Editing a nanobody against a DUF7674 family protein

The target is a DUF7674 family protein from Eubacteriales, possibly a single domain of it: MVKRNEVMNLLVNVCPSFNEKWKEHLEDIWDRESNLILYTDFAEFARHLTSLAASESFQELEAVFNEIEYLLQQGDPFVQEAVMVGLLEDFQNGLLNIGYEINLIEKYFKPETKKYWTSLTKFWNGEIPYIDNNQ

The starting nanobody, numbered sequentially along its chain: EVQLQASGGGLVQPGGSLRLSCAASGITGRPYFNSWYRQAPGKQREVVATIFGLGTIEYQDSVEGRFTISRDMAKNTVYLQMNSLKPEDTAVYFCNAMRPSFDPEEYWGQGTQVTVSS

Predicted starting complex, target first:
Amino acid sequence: MVKRNEVMNLLVNVCPSFNEKWKEHLEDIWDRESNLILYTDFAEFARHLTSLAASESFQELEAVFNEIEYLLQQGDPFVQEAVMVGLLEDFQNGLLNIGYEINLIEKYFKPETKKYWTSLTKFWNGEIPYIDNNQ
Amino acid sequence: EVQLQASGGGLVQPGGSLRLSCAASGITGRPYFNSWYRQAPGKQREVVATIFGLGTIEYQDSVEGRFTISRDMAKNTVYLQMNSLKPEDTAVYFCNAMRPSFDPEEYWGQGTQVTVSS
Repeated sequence: MVKRNEVMNLLVNVCPSFNEKWKEHLEDIWDRESNLILYTDFAEFARHLTSLAASESFQELEAVFNEIEYLLQQGDPFVQEAVMVGLLEDFQNGLLNIGYEINLIEKYFKPETKKYWTSLTKFWNGEIPYIDNNQ
Repeated sequence: EVQLQASGGGLVQPGGSLRLSCAASGITGRPYFNSWYRQAPGKQREVVATIFGLGTIEYQDSVEGRFTISRDMAKNTVYLQMNSLKPEDTAVYFCNAMRPSFDPEEYWGQGTQVTVSS
């Protein structure tokens, strides 16, 4: 299973346009040992994905969504949760903030990504409660 | 505005138990990530336990098996059940609520003292 410290290398490898921002982000973050660090990294990456969608960089976005699907299938439970409520949620919020037509990118979603994306949309529309509570 | 109130600290003998509570008010929207931190005199604050957004839980290695974090969403309260307490667990304990994102939210409760002494 993919572990949390492997995730960003996999994503950056398929998203070379993020390399410079990723390097700058690493220089700015002093506490890489925080148990929330993957969520901090995902916030920066989601901001970049929003820029790619706005600039119609769909070939790169498709490659990223293929990797997201892999992480949802092969990530450990921590990685799977962080992709769902960190990366995908941040990206959806980023797109909504700029008024982006979300249907333009949904064709690049694989099955697990589409399922969670739809659940987030329903939550924001008030159709369902947020996906999970503490057990 | 979100406010957190930590309570339940005290003096206990080694091997004893305490239950900390962190009551939250002003909560809206999706669940916060909830953590307990502790700070012993002269040491940096460290994370003890975290409940993440969908309910995944992590513990610091030194407390795993002895401490249990839980969350009651109906009461907006987070708990830390501390069993088999050791002198090394002596610290001020703080609860934290966090939403990481582009525009992060973070709130801290005031500390509650835990002292483990024979």

All structures and changes in binding are computed predictions, and none is confirmed by measurement.

Step 1 edits the nanobody's Thr50 to Ala and Ile57 to Phe in CDR2, and Pro100 to Thr in CDR3. If tested, this design should come out far behind the starting one, which remains the template, the best design so far. Alanine lacks the hydroxyl with which Thr50 hydrogen bonds to target Asn35. Position 57 makes no steady contact either way, and Thr100 rests on target Tyr39 as proline did. The pose shifts, and packing on target Glu89, Leu36 and Asn35 is lost elsewhere. The missing hydrogen bond or a looser CDR3 could be responsible.

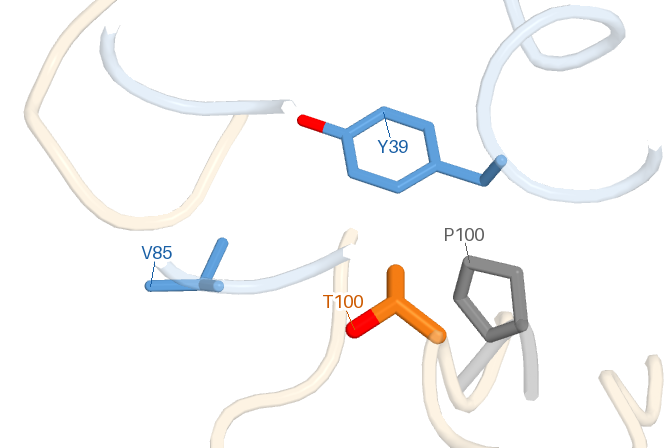
Pro100 to Thr near target Tyr39 and Val85, with the old side chain gray, the new one orange and target residues blue. Dashes in these pictures mark polar contacts in a single prediction; a bond that most other predictions lack is treated as absent in the text.

Step 2 edits Leu54 to Lys in CDR2, and predicted binding worsens sharply. Leucine packs against target Glu81, Val85, Tyr130 and Ile131. Lysine keeps the backbone hydrogen bond and packing with Glu81 and reaches target Met84, but gives up the rest. This largely hydrophobic patch probably suits a branched, nonpolar side chain better than a flexible, charged one.

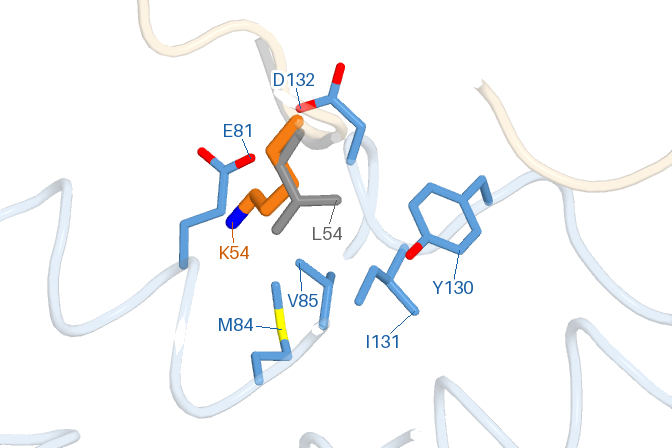
Leu54 to Lys among target Glu81, Met84, Val85, Tyr130 and Ile131.

Step 3 edits Ser101 to Lys in CDR3, and the prediction places it far below the template. Serine only grazes target Ala43 and Asp90. Lysine forms a salt bridge with target Glu89, while the nanobody's Leu54 and Thr56 gain packing on target Met84 and Phe78, respectively. These gains do not explain the result. A long side chain may be costly to accommodate here, and the nanobody's Arg30 already pairs with Glu89.

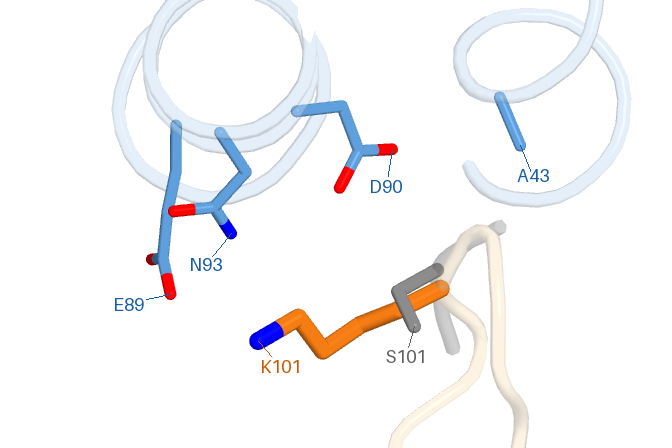
Ser101 to Lys beside target Ala43, Glu89, Asp90 and Asn93.

Step 4 edits Leu54 to Lys, Gly55 to Gln and Phe102 to Val. In summary, this is a large predicted setback, with no reliable placement on the target. In the template, Gly55 only brushes target Glu81, whereas Phe102 in CDR3 lies against the target's helical residues Ala43, Ala46, Arg47, Asp90 and Gly94. Valine would cover less of that surface, and Lys54 already fares badly alone.

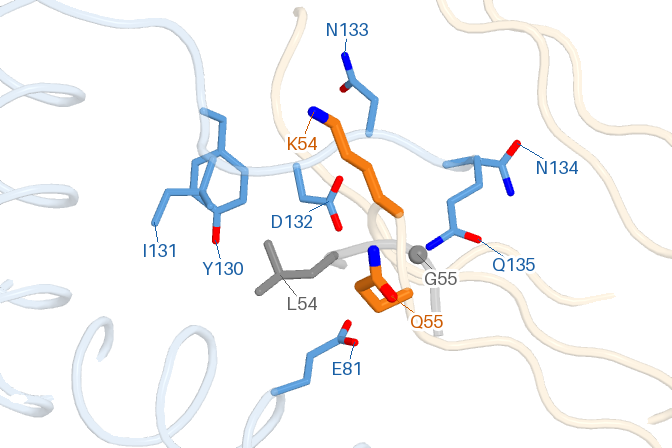
Leu54 to Lys and Gly55 to Gln, laid onto the template's pose near target Glu81, Tyr130 and Ile131.

Step 5 edits Phe33 to Ile in CDR1. Relative to the template, the nanobody is predicted to bind better, and this design becomes the new template. Both side chains pack on target Leu36 and Tyr39, so the contacts alone do not account for the gain. The smaller isoleucine may fit more comfortably while keeping the contact hydrophobic.

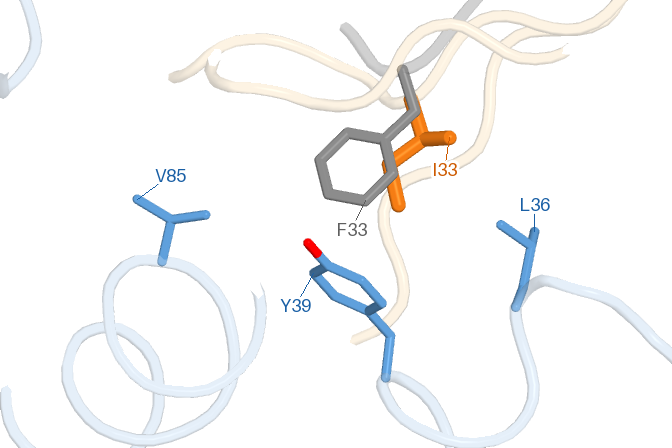
Phe33 to Ile next to target Leu36, Tyr39 and Val85.

Step 6 edits Phe52 to Ile in CDR2, which the model marks as probably a much worse binder. Phenylalanine packs on target Asn35, Leu36, Tyr39 and Phe78, and with isoleucine no convincing pose emerges. The same swap that helps at position 33 hurts here, which suggests that this partly aromatic surface needs the reach and flat shape of the ring as well as its hydrophobicity.

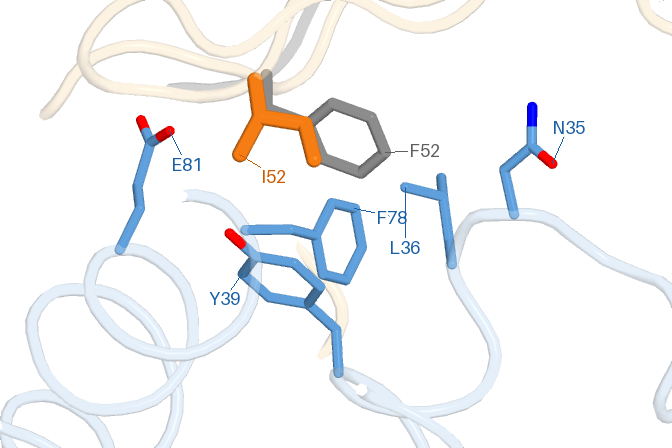
Phe52 to Ile among target Asn35, Leu36, Tyr39, Phe78 and Glu81.

Step 7 edits Phe52 to Tyr, Leu54 to Trp and Phe102 to Val. If tested, the combination should fall far behind the template, and its pose is uncertain. Tyrosine adds a hydroxyl near target Leu36 and Phe78, tryptophan adds bulk where leucine meets target Val85 and Ile131, and valine removes the CDR3 ring. Any of these could disturb the fit.

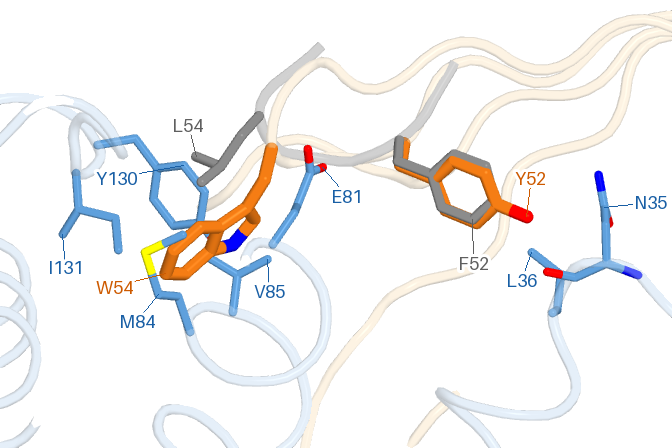
Leu54 to Trp and Phe52 to Tyr, laid onto the template's pose near target Leu36, Glu81, Val85 and Tyr130.

Step 8 edits Pro31 to Trp in CDR1, Thr56 to Asn in CDR2 and Phe102 to Asp. Predicted binding worsens greatly, again without a dependable pose. In the template, Pro31 packs on target Tyr130, and Thr56 hydrogen bonds to target Glu81 through backbone and side chain. Both change shape, and Asp102 would bring a negative charge near target Asp90. That repulsion is one plausible cause among several.

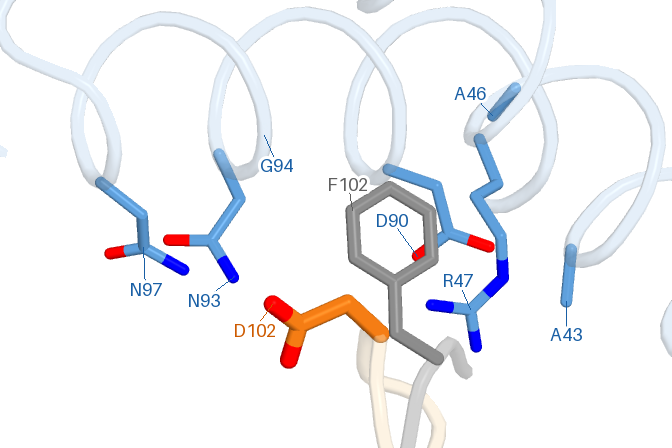
Phe102 to Asp, laid onto the template's pose near target Ala43, Ala46, Arg47, Asp90 and Gly94.

Step 9 edits Arg30 to Ser in CDR1, Gly53 to Ser in CDR2 and Phe102 to Gly. The prediction places this design below the template. Ser30 replaces arginine's salt bridge to target Glu89 with a hydrogen bond, and packs on target Tyr130 instead of Phe123. Ser53 keeps the backbone hydrogen bond to target Glu81 and adds packing on target Val85. Gly102 trades all the ring's packing for a backbone hydrogen bond to target Asp90, while the nanobody's Ser101 gains contact with Glu89 and Asp90. The new contacts apparently do not make up for what is lost.

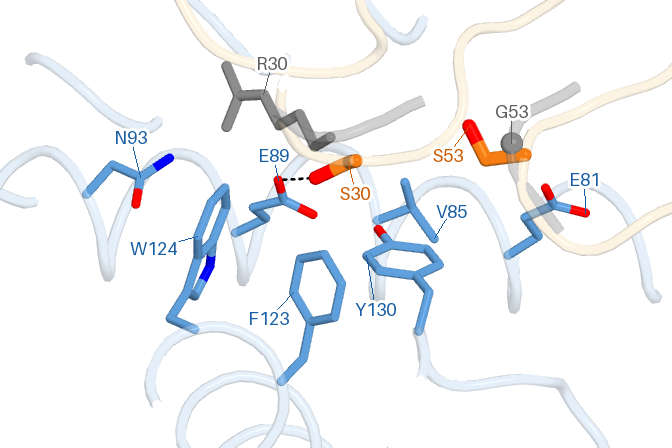
Arg30 to Ser and Gly53 to Ser near target Glu81, Val85, Glu89, Phe123 and Tyr130.

Step 10 edits Ile33 to Tyr, Pro100 to Glu and Phe102 to Glu. The summary is a large predicted setback, with no pose that can be trusted. Ile33 and Pro100 both give target Tyr39 a compact, nonpolar partner, and their replacements are larger and more polar. The glutamates also add negative charge near target Glu89 and Asp90, which may work against binding.

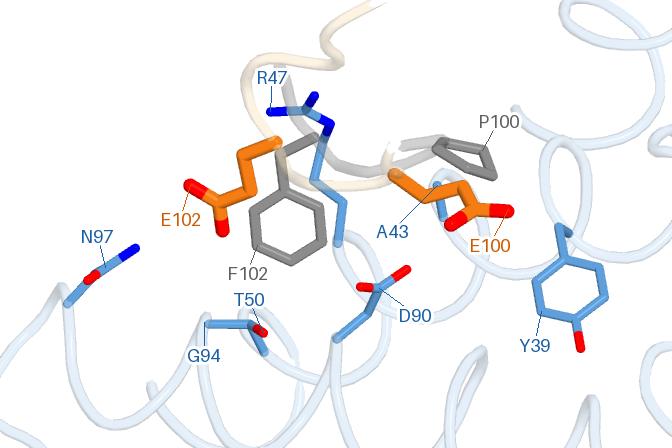
Phe102 to Glu and Pro100 to Glu, laid onto the template's pose near target Tyr39, Ala43, Arg47 and Asp90.

Step 11 edits Pro31 to Asp, Phe52 to Ala and, also in CDR2, Glu58 to Asp. Relative to the template, the nanobody is expected to be a far poorer binder, and the model cannot place it with confidence. Asp31 puts a charge where proline meets target Tyr130, and Asp58 shortens the side chain that pairs with target Arg4 and packs on target Phe78. Given step 6, losing the ring at position 52 is a likely contributor.

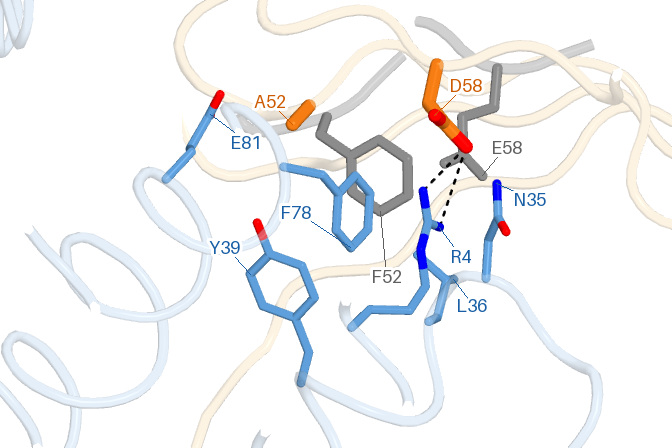
Phe52 to Ala and Glu58 to Asp near target Arg4, Asn35, Leu36, Tyr39 and Phe78.

Step 12 edits Arg30 to Tyr, Met98 to Trp in CDR3 and Ser101 to Gly. The model marks this as probably a better binder, and all three edits pass into the template. Tyr30 gives up the salt bridge but hydrogen bonds to and packs on target Glu89, and meets target Tyr130 instead of Phe123. Trp98 extends methionine's packing on target Leu36 to Tyr39 as well. Gly101, like serine, only skims target Ala43 and Asp90. Added aromatic packing is a plausible explanation, though no edit is tested alone.

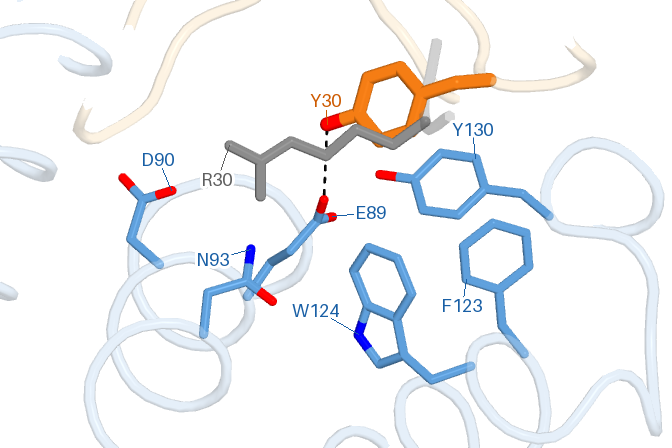
Arg30 to Tyr near target Glu89, Phe123, Trp124 and Tyr130.

Step 13 edits Tyr30 to Trp, Phe52 to Leu and Gly101 to Tyr. If tested, this design should trail the template by a wide margin. Trp30 packs on target Phe123 but loses Glu89 and Tyr130. Leu52 keeps target Phe78 and gains Glu81, leaving Asn35, Leu36 and Tyr39. Tyr101 presses against target Asp90 and Asn93. The pose shifts, so that the nanobody's Thr56 reaches target Pro77, its Thr50 loses target Asn35, and its Phe102 leaves target Ala46 and Arg47. The changes in size together seem to unseat the loops.

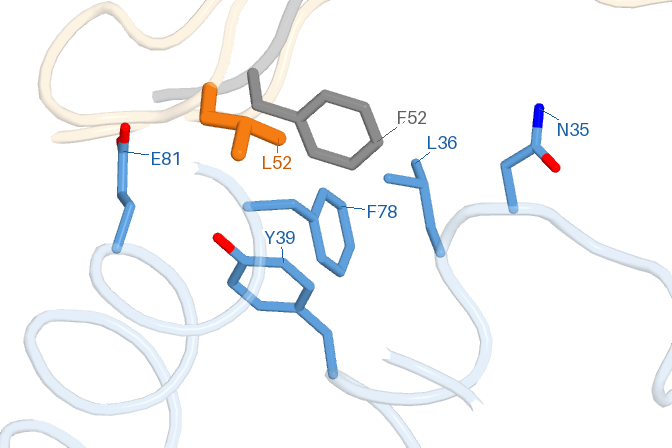
Phe52 to Leu among target Asn35, Leu36, Tyr39, Phe78 and Glu81.

Step 14 edits Pro31 to Tyr, Thr50 to Ser and Phe52 to Val. Predicted binding worsens markedly, and no credible pose is found. Tyrosine is much bulkier than the proline against target Tyr130, while serine retains a hydroxyl that could still reach target Asn35. Valine is smaller even than the isoleucine of step 6, so lost packing at position 52 is again a suspect.

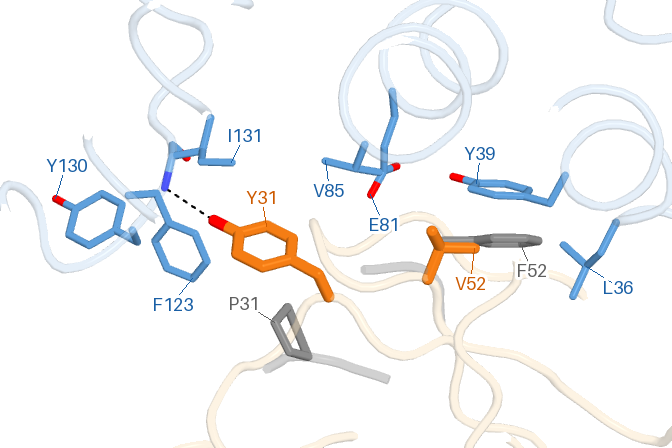
Phe52 to Val and Pro31 to Tyr near target Leu36, Tyr39, Phe123 and Tyr130.

Step 15 edits Gly53 to Pro, Glu58 to Asp and Arg99 to Lys in CDR3. The prediction places it above the template, which it replaces. Proline has no amide hydrogen, and it trades glycine's backbone hydrogen bond to target Glu81 for packing on target Val85. Asp58 keeps the salt bridge to target Arg4 but drops the hydrogen bond that Glu58 makes to target Asn35 in the previous template. The nanobody's Phe52 also leaves Asn35, and position 99 has no steady contact either way. Proline may help by stiffening CDR2 against a nonpolar spot, but the credit belongs to the set. Asp58, also present in step 11, is evidently tolerated here.

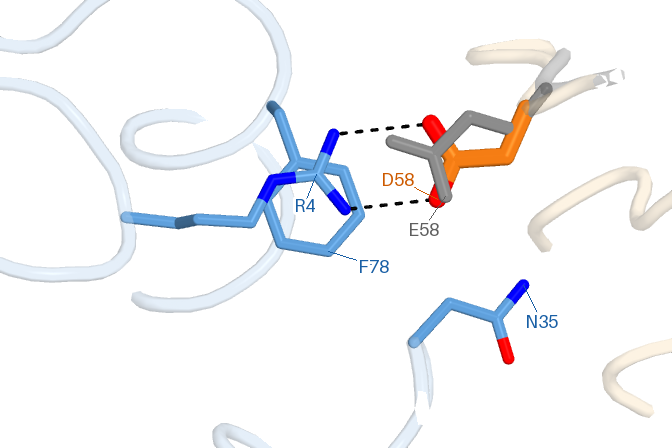
Glu58 to Asp beside target Arg4, Asn35 and Phe78.

Step 16 edits Trp98 to Ser, Pro100 to Thr and Phe102 to Lys. In summary, this is a large predicted setback. Ser98 makes only glancing contact with target Leu36 and loses Tyr39, on which Thr100 still rests. Lys102 leaves the surface that phenylalanine covers and packs on target Asn97 instead. Removing both aromatic side chains probably strips CDR3 of much of its hold.

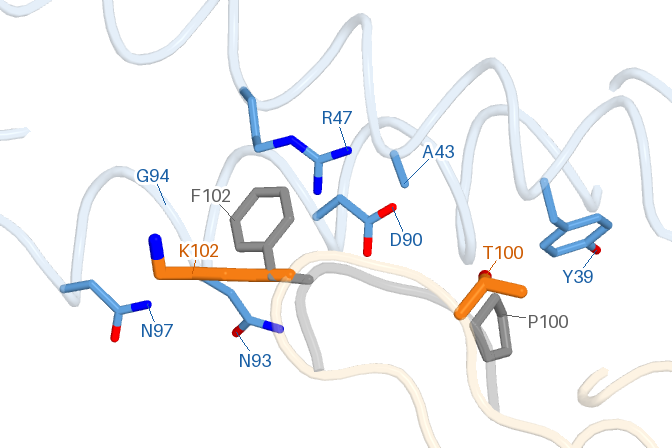
Phe102 to Lys and Pro100 to Thr near target Tyr39, Ala43, Arg47, Asp90 and Asn97.

The best design is the template from step 15, which carries the edits of steps 5, 12 and 15. It is predicted to bind far better than the start, with a confidently modelled interface.

Its sequence is: EVQLQASGGGLVQPGGSLRLSCAASGITGYPYINSWYRQAPGKQREVVATIFPLGTIDYQDSVEGRFTISRDMAKNTVYLQMNSLKPEDTAVYFCNAWKPGFDPEEYWGQGTQVTVSS

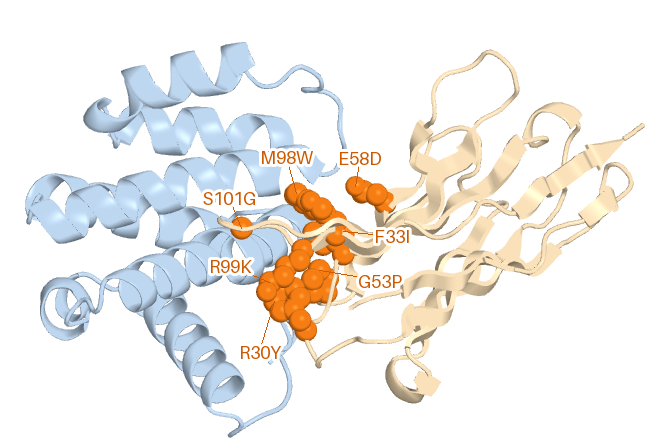
The final complex, with the target pale blue, the nanobody pale orange and side chains that differ from the start as orange spheres.

The predictions favor a binder that covers this target's nonpolar patches with closely fitted side chains. Target Leu36, Tyr39 and Phe78 take the nanobody's Phe52, with Ile33, Trp98 and Pro100 also gathered on Tyr39. Target Val85, Tyr130 and Ile131 take the branched, hydrophobic Leu54, flanked by Pro53 on Val85 and Pro31 on Tyr130. The helical surface around target Ala43, Arg47 and Gly94 takes the ring of Phe102. Single edits support the choices at nanobody positions 33, 52 and 54, while the case for the others rests on combined edits.

Among polar contacts, the favored design pairs an acid at position 58 with target Arg4, Thr50 with target Asn35, and Thr56 and the Leu54 backbone with target Glu81. Its Tyr30 hydrogen bonds to target Glu89 and, in the final model, packs on target Trp124. The predictions argue against replacing Phe52 or Phe102, putting a charge at position 54, or placing a large side chain at position 101, even one that offers a new salt bridge.